# Fitting a minibinder to an HU protein

A phenylalanine sits in a loop of the target, an HU family DNA-binding protein from Aeromonas, with both helices of a 63-residue minibinder gathered around it.

Target sequence: MNKRQLVNAVAQQTGTSFDRTQQIIYKALDEIIQEVKRGGEVAIQGFGTFRIQERKARKGRNPATGEEMEIQASRNPVFKASSTFKSAINNDETIG

Starting binder: SHIEELEELKIITELFLFVFEELREDASPEEKKNIDANMEQLESMKDELEEAIEEAKKKEAAQ

That phenylalanine is the target's F47. Every structure and binding effect described here is a computational prediction, not a measurement. Each variant makes substitutions in the best design so far, and they carry forward only if predicted binding improves.

## I to F at position 11, E to W at 14, K to I at 59

Problem: Binder I11 touches target L6 and V10, binder E14 touches target M1 and L6, and binder K59 only grazes the target. Are these substitutions harmful or helpful?

Solution: Neither, apparently: predicted binding is about the same. Both rings keep the old partners, suggesting that extra bulk adds little here, and I59 makes no lasting contact.

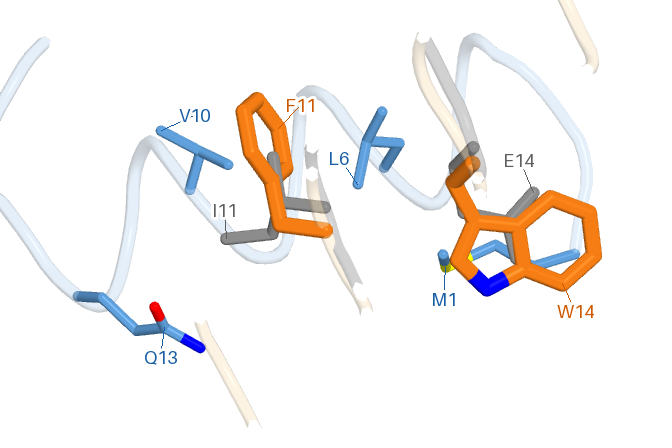
I to F at position 11 and E to W at 14, old side chains gray and new orange, with target M1, L6 and V10 in blue. In every panel, a dashed line is a polar contact in that particular model; some don't hold up in repeat predictions, and the text doesn't count them.

## I to P at position 12, V to D at 19, E to R at 31

Problem: Binder I12 meets target I44 and F47, binder V19 meets target I32, I33 and F50, and binder E31 skims target R75 and N76. What's the effect of replacing them?

Solution: Negative, and strongly so in the prediction. The binder cannot be placed reliably. Proline may disrupt the first helix, and aspartate probably buries a charge among hydrophobic residues.

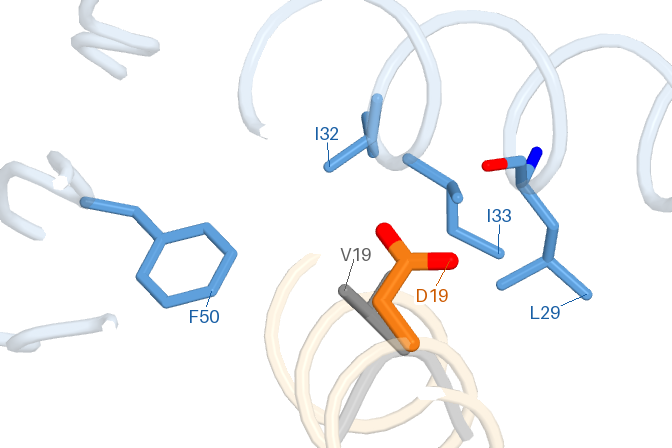
V to D at position 19, overlaid on the earlier design's pose, near target I32, I33 and F50.

## V to Y at position 19, F to Y at 20, E to Q at 31

Problem: Binder V19 and E31 change again, along with F20, which lies against target F50, P77 and F79. Would this hurt how the binder sticks?

Solution: Yes, it's predicted to hurt. The modelled placement is uncertain, but the tyrosines may bring too much bulk or polarity around target F50.

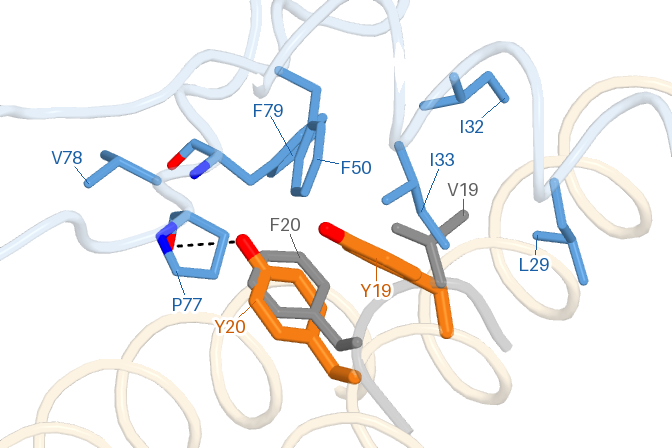
V to Y at position 19 and F to Y at 20, near target I32, F50 and F79.

## L to E at position 9

Problem: Binder L9 rests against target F47 and F85. Is glutamate harmful or helpful?

Solution: Harmful, the prediction suggests, and no dependable pose emerges. A carboxylate is probably a poor partner for two aromatic rings.

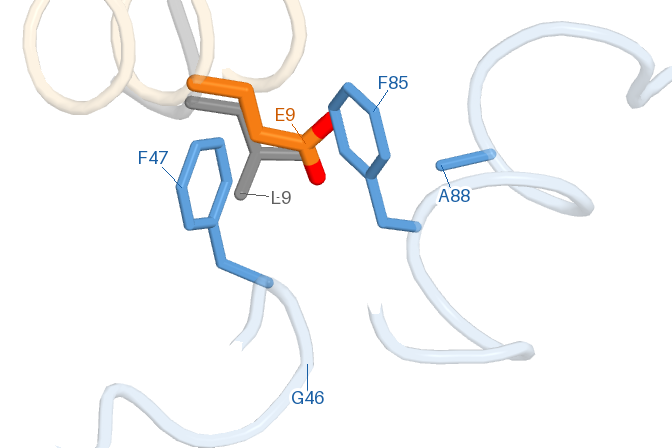
L to E at position 9, near target F47 and F85.

## I to L at position 12, N to Q at 38

Problem: Binder I12 touches target I44 and F47, while binder N38 hydrogen-bonds to the target backbone at P77 and F79. What's the effect of leucine and glutamine?

Solution: Positive, as computed, and both carry forward. L12 keeps the same partners, while Q38 bonds to the backbone of target F79 and leans on target V78. Glutamine's longer reach may suit this strand, though either substitution could be responsible.

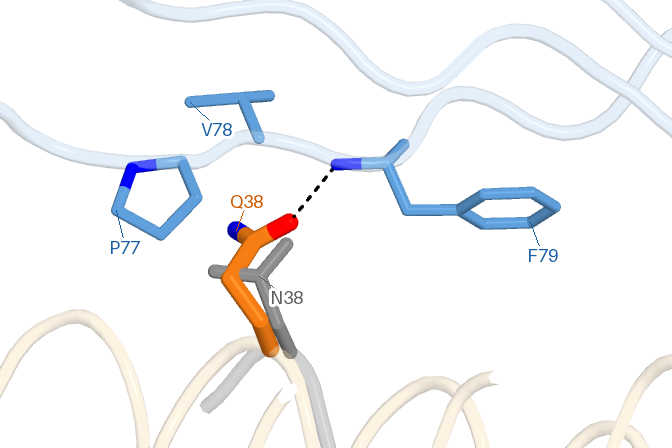
N to Q at position 38, beside target P77, V78 and F79.

## T to I at position 13, Q to M at 38

Problem: Binder T13 touches target F47, and binder Q38 holds that backbone hydrogen bond. Would isoleucine and methionine hurt binding?

Solution: Yes, they're expected to. I13 still meets target F47, and M38 lies along target P77 to F79 without the hydrogen bond. Binder N34 also loses its bond to the target backbone, so missing polar contacts are a plausible cause.

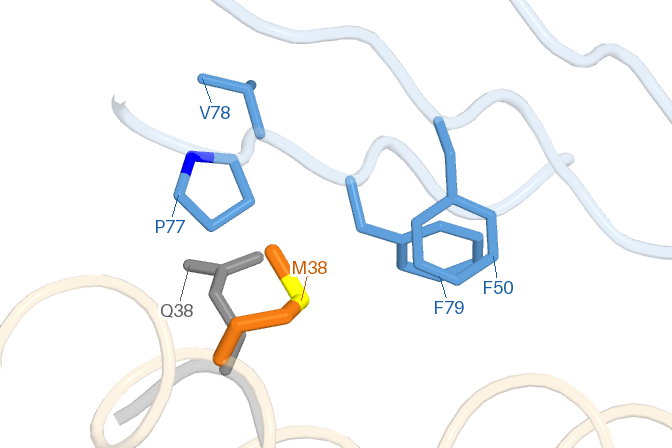
Q to M at position 38, beside target P77, V78 and F79.

## F to N at position 16, F to Y at 18

Problem: Binder F16 nestles among target I32, I44, F47 and F50, while binder F18 meets the target's first three residues, L6 and L29. Are asparagine and tyrosine harmful or helpful?

Solution: Harmful together, by prediction. Y18 adds hydrogen bonds to the target backbone from M1 to K3, but N16 loses target I32 and I44 while picking up F79. Removing a central hydrophobic ring probably outweighs the new bonds.

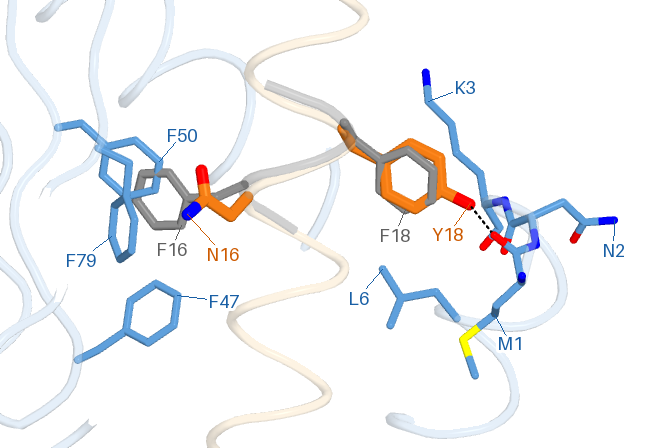
F to Y at position 18 and F to N at 16, with target M1, N2, K3, F47 and F50.

## N to H at position 34

Problem: Binder N34 touches target N76 and hydrogen-bonds to the backbone of target P77. What's the effect of histidine?

Solution: Neutral, as modelled, so asparagine stays. H34 keeps the N76 contact but drops the bond, which seems dispensable.

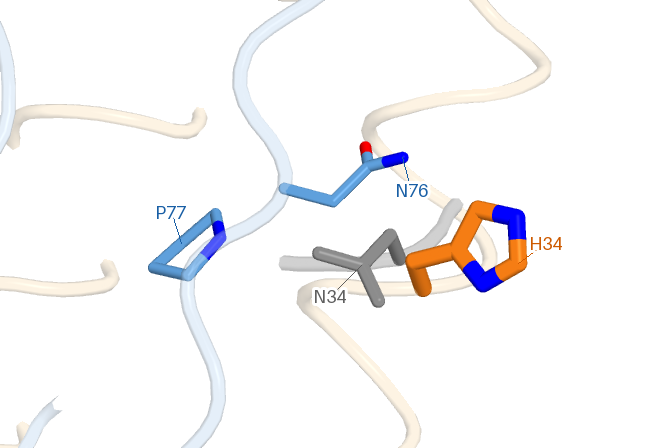
N to H at position 34, beside target N76 and P77.

## T to V at position 13

Problem: Binder T13 sits against target F47. Would valine hurt binding?

Solution: No, likely no real effect on predicted binding. V13 keeps that contact with a similar shape, suggesting that threonine's hydroxyl contributes little.

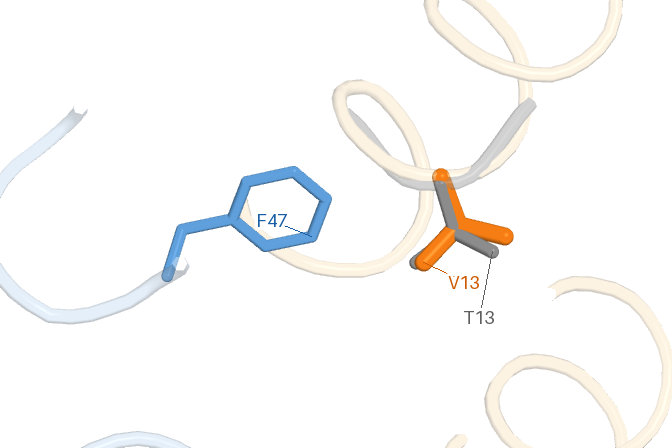
T to V at position 13, beside target F47.

## L to I at position 6, E to H at 14, E to N at 31

Problem: Binder L6 touches target A88, binder E14 touches target M1 and L6, and binder E31 now meets target S74 and bonds to the backbone of R75. Are these substitutions harmful or helpful?

Solution: Harmful, according to the prediction. H14 keeps its partners, I6 loses steady contact, and N31 retains the bond but leaves target S74. Thinner packing at the interface's edges may be the cost.

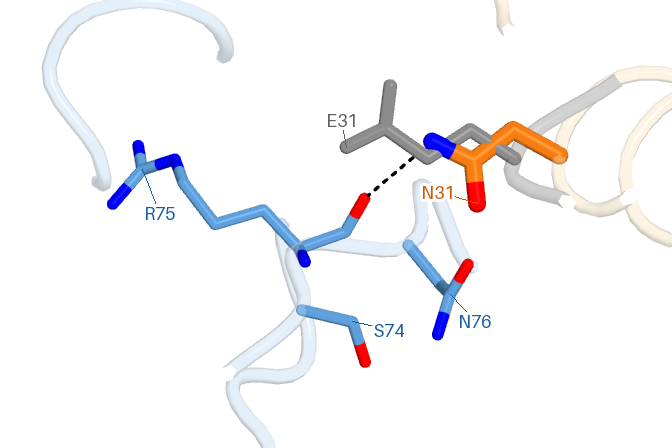
E to N at position 31, near target S74, R75 and N76.

## L to V at position 6, E to S at 14, F to W at 20

Problem: Binder L6 and E14, with the same partners as before, get smaller, while F20 grows beside target F50, P77 and F79. What's the effect on binding?

Solution: Negative, as computed. V6 and S14 hardly reach the target, and W20 loses target F79. Any of these losses could contribute.

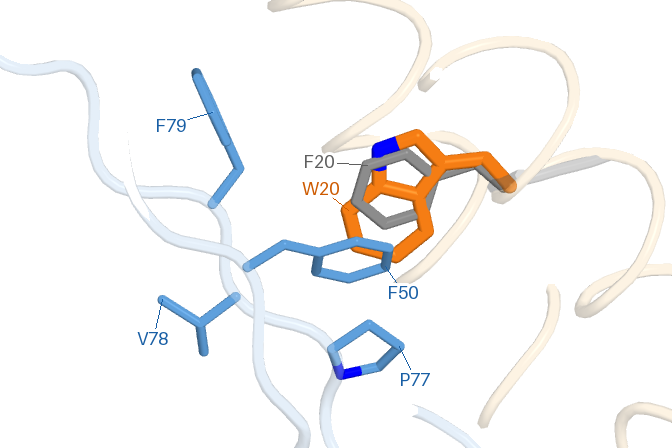
F to W at position 20, near target F50, P77 and F79.

## L to E at position 15

Problem: Binder L15 lies against target L29. Would glutamate hurt how the binder sticks?

Solution: Yes, it's predicted to hurt. E15 still reaches L29, so the likely trouble is the cost of drawing a charge out of water onto a hydrophobic surface.

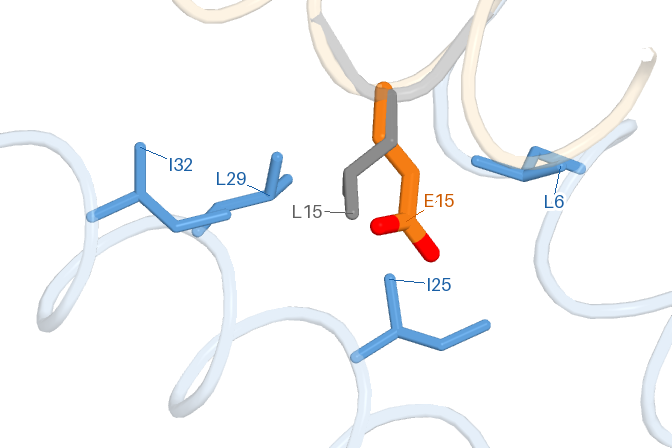
L to E at position 15, near target L6, I25, L29 and I32.

## L to R at position 9

Problem: Binder L9 contacts target F47 and F85. Is arginine harmful or helpful?

Solution: Neither, apparently: predicted binding holds steady, and leucine stays. R9 keeps both rings, reaches target A88 and hydrogen-bonds to the backbone of target G46. Its long chain and positive charge probably suit aromatic neighbors better than glutamate does.

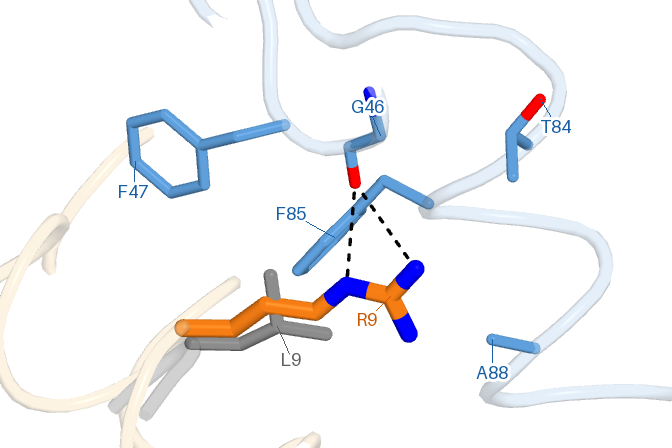
L to R at position 9, near target G46, F47, F85 and A88.

## H to R at position 2

Problem: Binder H2 only brushes target A88 and N91. What's the effect of arginine?

Solution: Neutral, in the prediction. R2 bonds to the backbone of target A88 and rests on N91, but contacts at a potentially mobile helix end may be worth little.

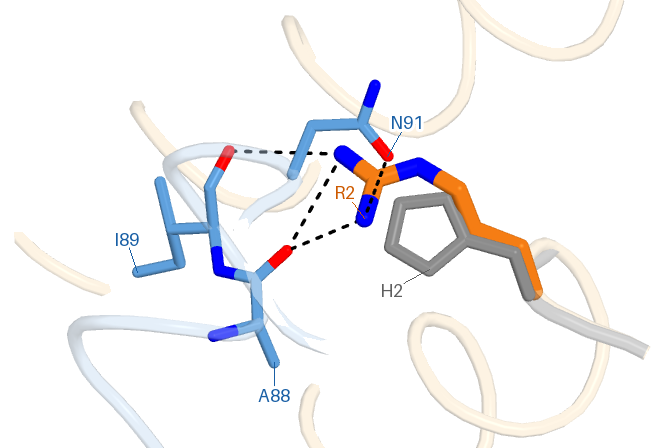
H to R at position 2, near target A88 and N91.

## M to Y at position 45

Problem: Binder M45 sits among target F47, F79, A81 and F85. Would tyrosine hurt binding?

Solution: No, it's actually predicted to help a great deal, and it carries forward. Y45 trades target F47 for I89 and keeps the other partners. A broad, rigid ring probably fills this aromatic patch better than flexible methionine.

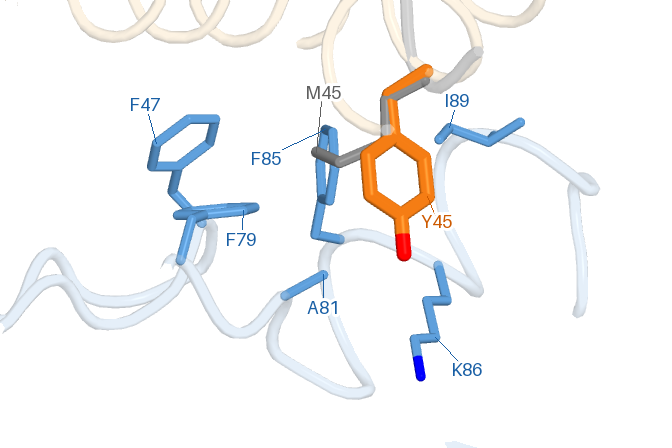
M to Y at position 45, among target F47, F79, A81, F85 and I89.

## E to V at position 14, N to H at 34, L to M at 42

Problem: Binder E14 now touches only target M1, binder N34 meets target N76 and P77, and binder L42 meets target F79. Are these substitutions harmful or helpful?

Solution: Helpful, the prediction suggests, and all three are kept. V14 reaches target M1 and L6, H34 keeps N76 without the backbone bond, and M42 stays on F79. Histidine alone is neutral in an earlier design, which hints at better hydrophobic fit from V14 or M42, though neither is tested separately.

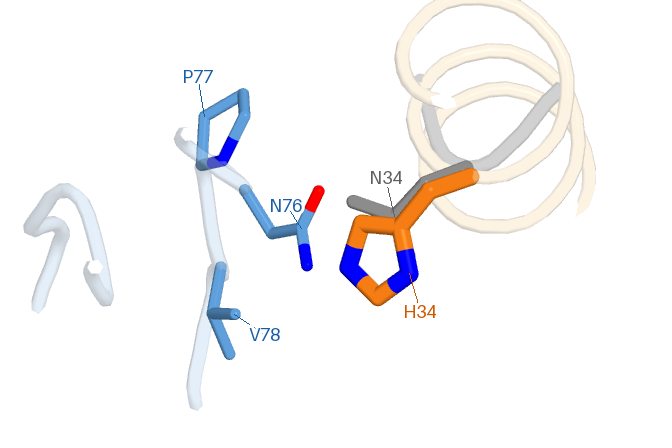
N to H at position 34, beside target N76, P77 and V78.

## What this target wants

The best design overall carries L12, V14, H34, Q38, M42 and Y45. Its predicted binding is far better than the starting design's, and its interface is modelled with confidence.

Final binder: SHIEELEELKILTVLFLFVFEELREDASPEEKKHIDAQMEQMESYKDELEEAIEEAKKKEAAQ

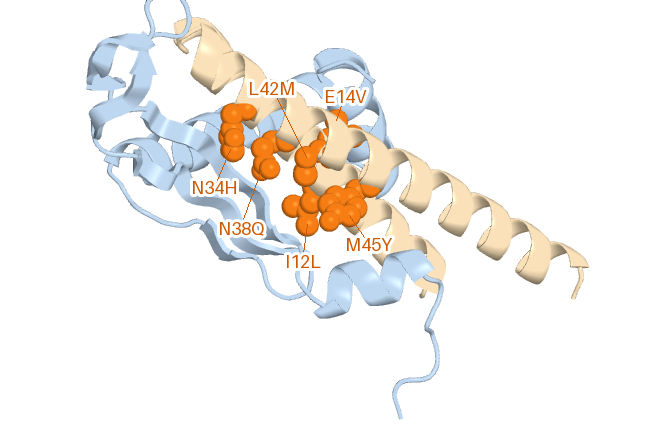
The final complex, with the target pale blue, the binder pale orange and side chains that differ from the start as orange spheres.

The predictions favor a hydrophobic face on the binder's first helix: leucines at 9, 12 and 15, a compact valine at 19, and phenylalanines at 16 and 20, covering the surface around target L29, F47 and F50. On the second helix, they favor tyrosine at 45, the clearest single gain, against target F79, F85 and I89. With less certainty, they favor a side chain at 38 that can hydrogen-bond to the target backbone, and hydrophobic residues at 14 and 42.

They argue against acidic residues on the hydrophobic face, most directly at binder positions 9 and 15. Variants with several substitutions also caution against proline at 12, a small polar residue at 16, aspartate at 19, and larger rings at 19 or 20. An extra hydrogen bond, as at binder position 2 or 9, is not enough by itself to improve predicted binding.